The target was a type II toxin-antitoxin system VapC family toxin from the DPANN group.

Target sequence: MSVNKIVIDTDIFIDYLRGWPNAKSFFEKIESTHIFFSAVTEAEILSGKECSKPERIKGAFEILSRGTKIPVDNRIAKFSGYLRRTYDVEVVSDAIIAATALVMKAKLITRNLKDFKKIKEISVEAPY

Starting binder sequence: EDESKLSPGSPLARRYRILRLMLKLHREANGEEPTAAEKKLIARADRLATPDEVEVAKVIMAN

Co-folded model of the target and the binder:
């Protein structure tokens, strides 16, 4: 398993943008860790209420700039589809995020363990 | 979760095997070693897969 690769789920970024102390502490704890996130996470953040004001948008891109955005390419699309049908993943964005972790050989960081821990091909951990 | 209780011919068992054969093909194409956990899942899929399931995985990954 590749060491120190992590993919951050949308909910962790949203917690940070909401000002939750645990999310702030988490991002400080991993300051030197190279993080990845799906392009779909950026879409979810930008479409959310946390980005309705200009200062929130700048903050969203500031935190995302600490990581590498992973596009939904052909291989991630294929794994997303098959993970979704195999594990009955209700939300397609969750299947895409799981597929991203799979393809990157990365640990998925999320609070939503219920939806992700059933997927045997990925490693999932809650940060707080 | 209850994968071990599935009959080998069930649709869900076939989906597990095809997914893991897709993973095998992906790692091979990128010159990557599977993780230890992945190796166990792939080995089971390799042992149990039908020729049709192998072909389906190959078709998906080739396009």
């Amino acid at each position: 398993m590749s060491v120190n690769k992590i993919v951050i789920d949308t909910d962790i970024f949203i917690d940070y943008l909401r000002g939750w102390p645990n999310a702030k502490s988490f991002f400080e704890k991993i300051e030197s860790t190279h993080i990845f996130f799906s392009a779909v996470t950026e879409a979810e953040i930008l479409s959310g209420k946390e980005c309705s004001k200009p200062e929130r948008i700048k903050g969203a891109f500031e935190i995302l700039s600490r990581g590498t955005k992973i596009p939904v390419d052909n291989r991630i699309a294929k794994f997303s589809g098959y993970l979704r049908r195999t594990y009955d993943v209700e939300v397609v964005s969750d299947a895409i995020i799981a597929a991203t972790a799979l393809v990157m050989k990365a640990k998925l960081i999320t609070r939503n363990l219920k939806d992700f821990k059933k997927i045997k091909e990925i490693s999932v951990e809650a940060p707080y | 979760e209850d994968e071990s209780k599935l009959s080998p011919g069930s649709p869900l068992a076939r989906r597990y095997r095809i997914l893991r054969l897709m993973l095998k093909l992906h790692r091979e194409a990128n010159g990557e070693e599977p993780t230890a956990a992945e190796k166990k899942l792939i080995a089971r899929a390799d042992r149990l897969a039908t020729p049709d399931e192998v072909e389906v995985a190959k078709v998906i990954m080739a396009n």

All structures here were predicted, and every binding outcome came from scoring those models rather than from measurement.

## Design 1

The binder received Arg15→Lys, Tyr16→Phe, Leu23→Arg and Ile60→Leu. On the target, Arg15 had touched Arg85 and Thr86, Tyr16 Thr86 and Tyr87, and Leu23 Leu102. Ile60 had contacted Tyr82 and made a backbone hydrogen bond to Lys78. The set was predicted to impair binding severely. No reliable pose emerged; placing a charge against Leu102 was one possible cause.

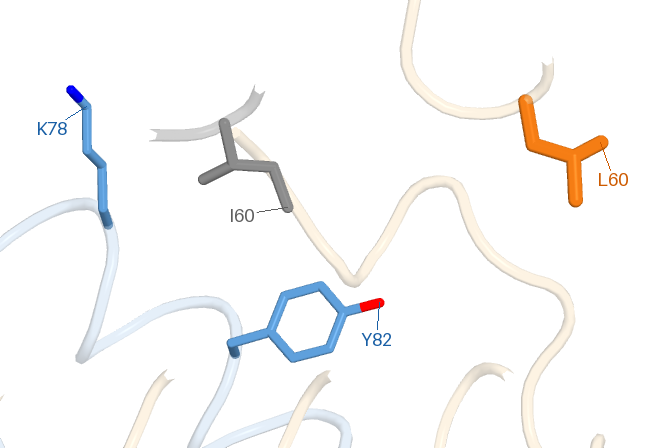
Ile60→Leu overlaid on the parent's pose near Lys78 and Tyr82, with the old side chain gray, the new one orange and target residues blue. Here and below, any dashes link polar atoms that lie close in one sampled model; the text follows the consensus of the predictions, so the two can differ.

## Design 2

Met22→Ala shortened a binder side chain lying against target Lys78, Phe79 and Tyr82. The score was essentially unchanged, and the parent stayed. Ala22 reached only Phe79, suggesting that methionine's wider coverage was dispensable.

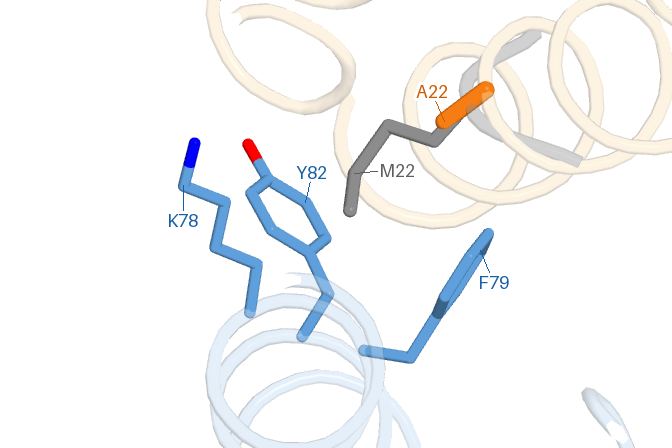
Met22→Ala beside target Lys78, Phe79 and Tyr82.

## Design 3

Arg27→Lys was paired with Leu41→Met. Arg27 had hydrogen-bonded to the backbone of target Leu102 and leaned on Lys105, while Leu41 had met target Lys120 and Glu121. The calculation disfavored the pair. Both mutations were conservative, yet the binder could not be placed confidently, and neither could be blamed individually.

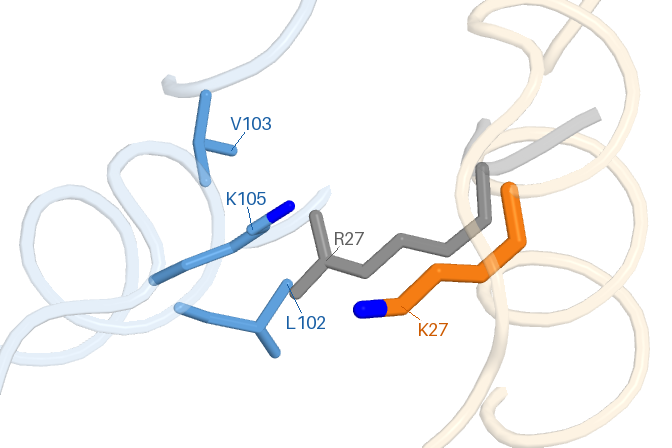
Arg27→Lys near target Leu102, Val103 and Lys105.

## Design 4

Val59→Arg changed a residue in the binder's third helix that had no consistent target contact. It was predicted to improve binding and was carried forward. Arg59 also stayed clear of the target, so the contacts did not explain the gain.

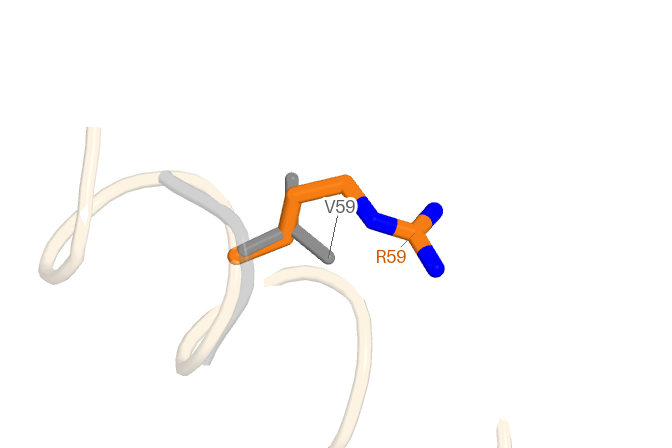
Val59→Arg, with no target residue near enough to draw.

## Design 5

Arg27→Gln and Ile60→Ala altered the binder residues holding the target's Leu102 backbone and Lys105, and its Lys78 and Tyr82, respectively. A large predicted loss followed. The pose became uncertain, perhaps because two separate footholds were shortened at once.

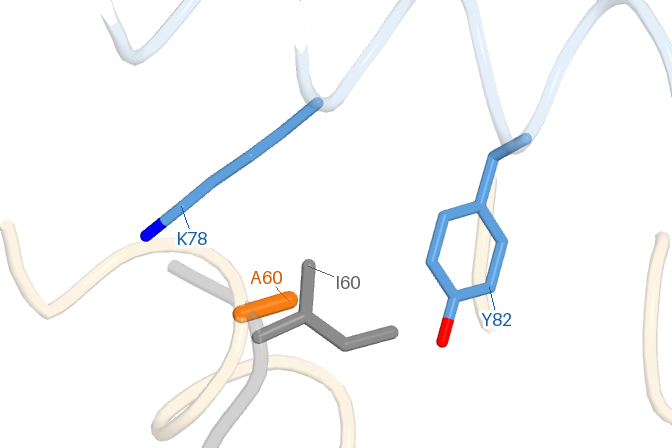
Ile60→Ala beside target Lys78 and Tyr82.

## Design 6

This design combined Glu3→Asp, Ile18→Phe, Met22→Phe and Leu41→Ile. In the parent, Glu3 had formed a salt bridge with target Lys120, Ile18 had touched Tyr82, Met22 had covered Lys78, Phe79 and Tyr82, and Leu41 had met Lys120 and Glu121. It was far inferior by the score. No dependable pose was found. The new rings may have crowded target Tyr82, though no mutation was isolated.

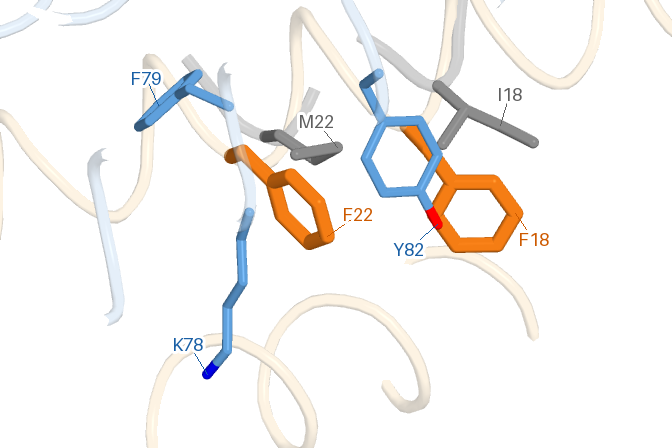
Met22→Phe and Ile18→Phe near target Lys78, Phe79 and Tyr82.

## Design 7

Arg27→Gln was tested alone, at the binder's link to the target's Leu102 backbone and Lys105. It was predicted to diminish binding. Gln27 lost the hydrogen bond and only grazed Lys105, which gained a salt bridge with binder Glu38. Glutamine was probably too short to replace arginine. The larger loss in design 5 suggested that Ile60→Ala had carried its own cost.

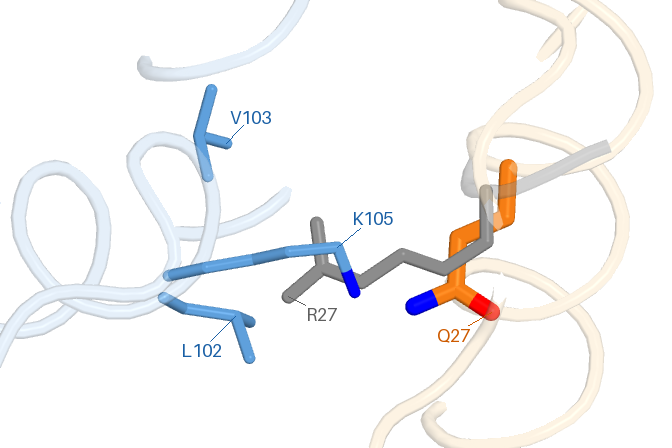
Arg27→Gln near target Leu102, Val103 and Lys105.

## Design 8

Ala37→Arg changed a second-helix residue with no lasting target contact, and Ile60→His changed the one resting on target Lys78 and Tyr82. The calculation favored the pair, which became the parent. Arg37 hydrogen-bonded to the backbone of target Lys120, while His60 kept isoleucine's contacts and added a hydrogen bond to Tyr82. Binder His26 also gained hydrogen bonds to target Arg75 and Val103. Either mutation could have helped by supplying a polar group within reach of a partner.

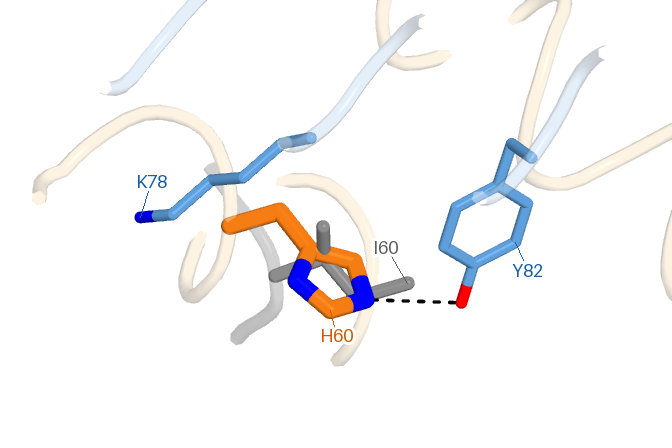
Ile60→His beside target Lys78 and Tyr82.

## Design 9

The mutations were Glu1→Asn, Tyr16→Ile, His26→Phe and Asn63→Gln. Glu1 had lacked a steady partner, Tyr16 had touched target Thr86 and Tyr87, and Asn63 had brushed target Asn74 and Lys78. His26 had sat against target Arg75, Phe79 and Val103, with the hydrogen bonds just described. The result was a predicted gain, and all four were kept. Phe26 retained those neighbors without hydrogen bonds, while the other new residues made little or no contact. A nonpolar ring may have suited this partly hydrophobic patch, but the credit could not be divided.

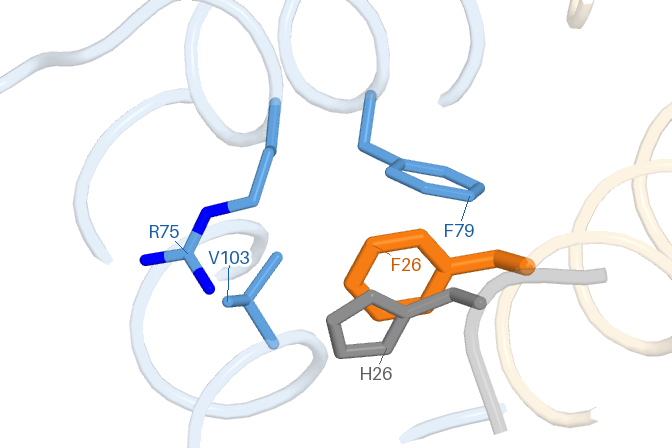
His26→Phe among target Arg75, Phe79 and Val103.

## Design 10

Leu12→Asn and Met61→Asp replaced binder residues that had rested on target Thr86 and on target Lys78 and Phe79, respectively. This design was inferior by the score. Asn12 scarcely reached Thr86, and Asp61 found no steady partner, despite the nearby lysine. Lost nonpolar packing was the likely reason.

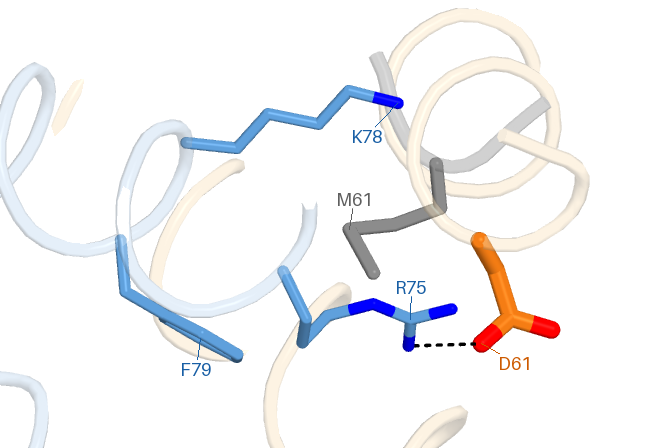
Met61→Asp near target Arg75, Lys78 and Phe79.

## Design 11

Leu23→Ile came with Val56→Ala. Leu23 had touched target Leu102, whereas Val56 had no regular target contact. Together they were predicted to boost binding, and both were carried forward. Ile23 reached target Phe79 and Glu121 as well as Leu102, while Ala56 remained out of contact. Isoleucine's branching may have filled the site better, although it was not tested alone.

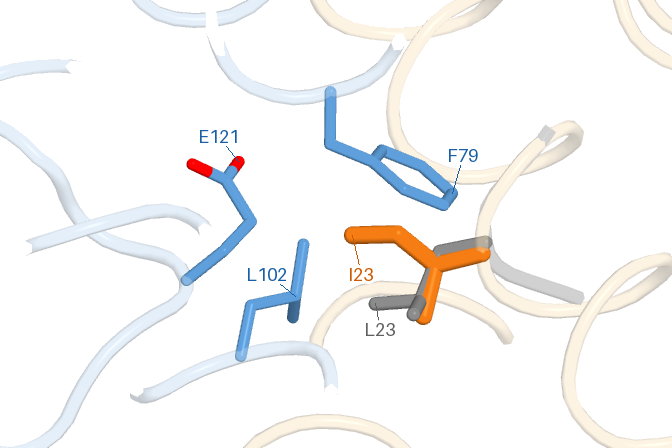
Leu23→Ile among target Phe79, Leu102 and Glu121.

## Design 12

Asn1→Gln lengthened the binder's first residue, which had just brushed target Lys120. Predicted binding was about level, so the parent remained. Gln1 made the same glancing contact, consistent with a terminus that contributed little.

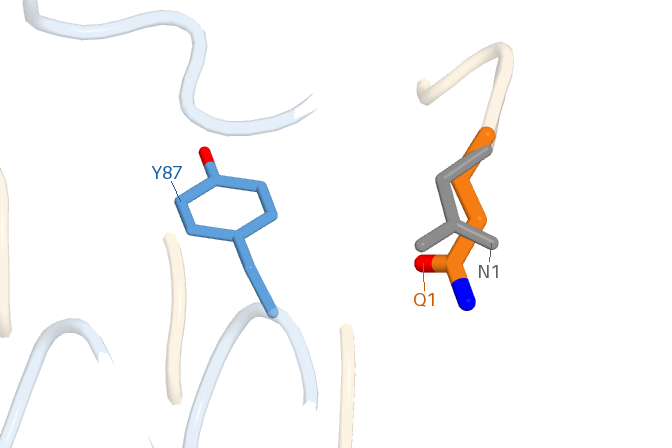
Asn1→Gln with target Tyr87.

## Design 13

Glu33→Gln and Thr35→Tyr changed the binder loop beside target Lys105, which Glu33 had hydrogen-bonded through its backbone and Thr35 had packed against. The pair was strongly disfavored by the calculation. Both contacts survived, but binder Arg37 lost its packing on target Glu121 and Ile122. The larger ring may have displaced it, and removing a negative charge near Lys105 may also have mattered.

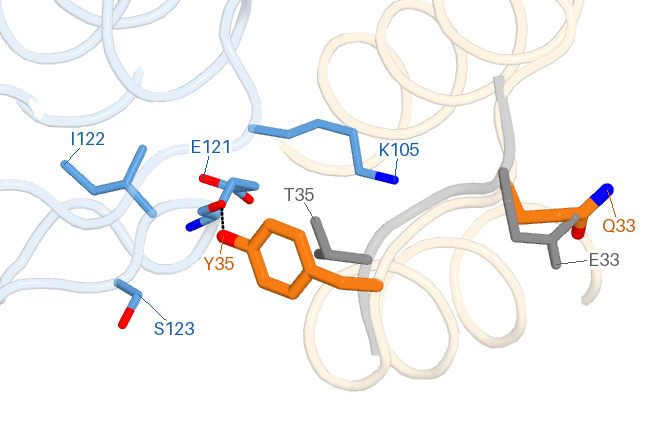
Thr35→Tyr and Glu33→Gln near target Lys105, Glu121, Ile122 and Ser123.

## Design 14

Arg15→Gln and Thr35→Trp replaced binder residues touching target Arg85 and Lys105, respectively. They were predicted to diminish binding sharply. Gln15 still met Arg85, and Trp35 spread onto target Ala106 and Ser123. Binder Arg37 gained a hydrogen bond to the backbone of target Ile122 but again left Glu121. Together with design 13, this hinted that a large ring at position 35 disturbed its neighbor, whatever contact it added.

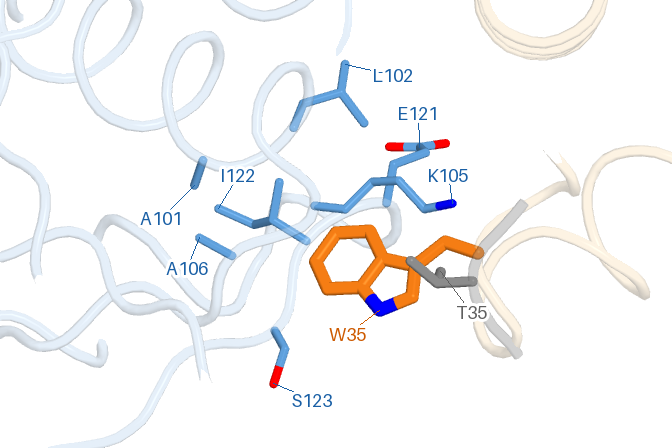
Thr35→Trp near target Ala101, Leu102, Lys105, Ala106, Glu121, Ile122 and Ser123.

## Design 15

Arg27→Leu put a nonpolar side chain where the binder had hydrogen-bonded to target Leu102 and lain against Lys105. The predicted loss was large. Leu27 only skimmed Lys105, binder Thr35 and Arg37 shed contacts, and the Glu38 salt bridge to target Lys105 reappeared without compensating. Arginine's reach to the target backbone probably steadied this whole region.

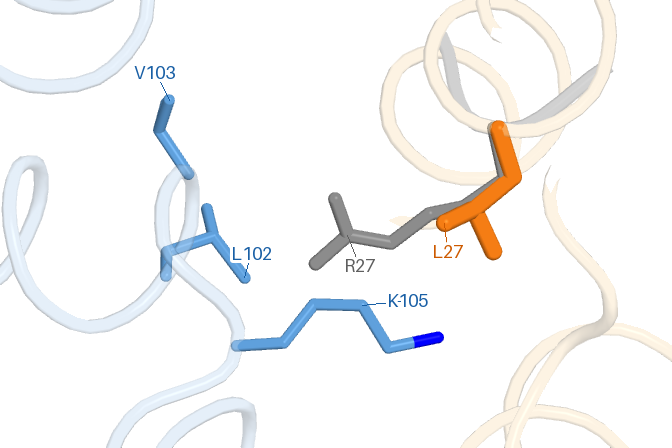
Arg27→Leu near target Leu102, Val103 and Lys105.

## Design 16

Leu19→Val trimmed a first-helix residue nestled among target Phe79, Leu83, Thr86 and Glu121. The score barely moved, and the parent was retained. Val19 made only light contacts, but binder Ile16 settled onto target Thr86 and Tyr87, possibly making up the difference.

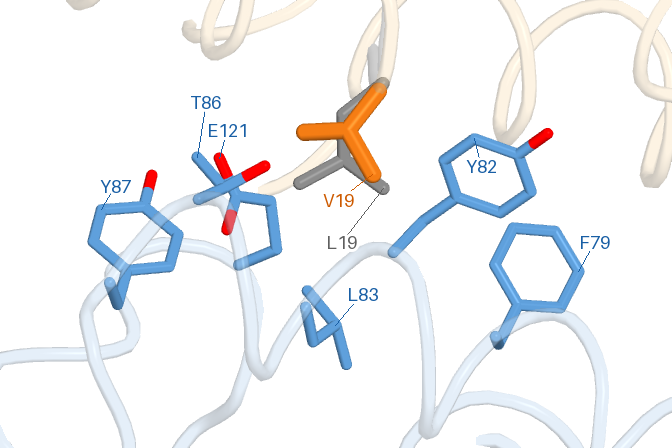
Leu19→Val among target Phe79, Tyr82, Leu83, Thr86, Tyr87 and Glu121.

## The best design

Design 11 was the best overall, far superior to the start by the score and with a confidently predicted interface. It carried Glu1→Asn, Tyr16→Ile, Leu23→Ile, His26→Phe, Ala37→Arg, Val56→Ala, Val59→Arg, Ile60→His and Asn63→Gln.

Final binder sequence: NDESKLSPGSPLARRIRILRLMIKLFREANGEEPTAREKKLIARADRLATPDEVEAAKRHMAQ

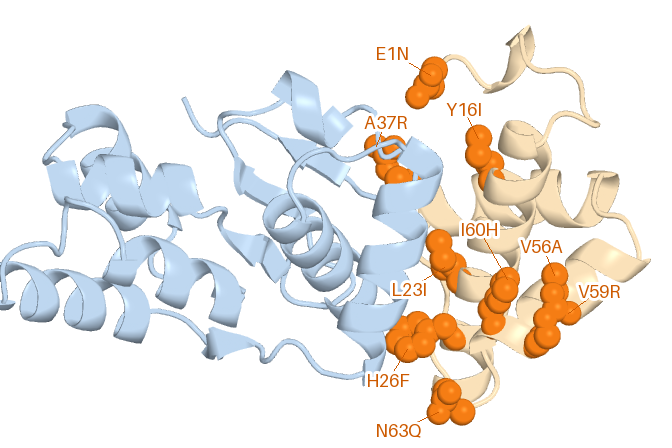
The final complex, with the target pale blue, the binder pale orange and side chains that differ from the start as orange spheres.

## What the predictions favored

The predictions favored a nonpolar face on the binder's first helix, with Leu19, Met22, Ile23 and Phe26 covering the target surface around Phe79, Tyr82, Leu83, Leu102 and Val103. Smaller side chains were tolerated at 19 and 22, each tested separately. Binder Leu12 and Met61 extended the packing and appeared best left nonpolar.

Polar anchors surrounded this face. Binder Arg27, bonded to the target's Leu102 backbone, had the clearest support, since every design replacing it was disfavored. The best model also placed binder Arg37 on the target's Lys120 backbone, His60 on Lys78 and Tyr82, Arg20 in a salt bridge with Glu121, and Glu33 and a small Thr35 beside Lys105.

The calculations argued against replacing Arg27 and, less directly because the mutations came in groups, against large rings at binder positions 18, 22 and 35, a charge at 23 or 61, and alanine at 60.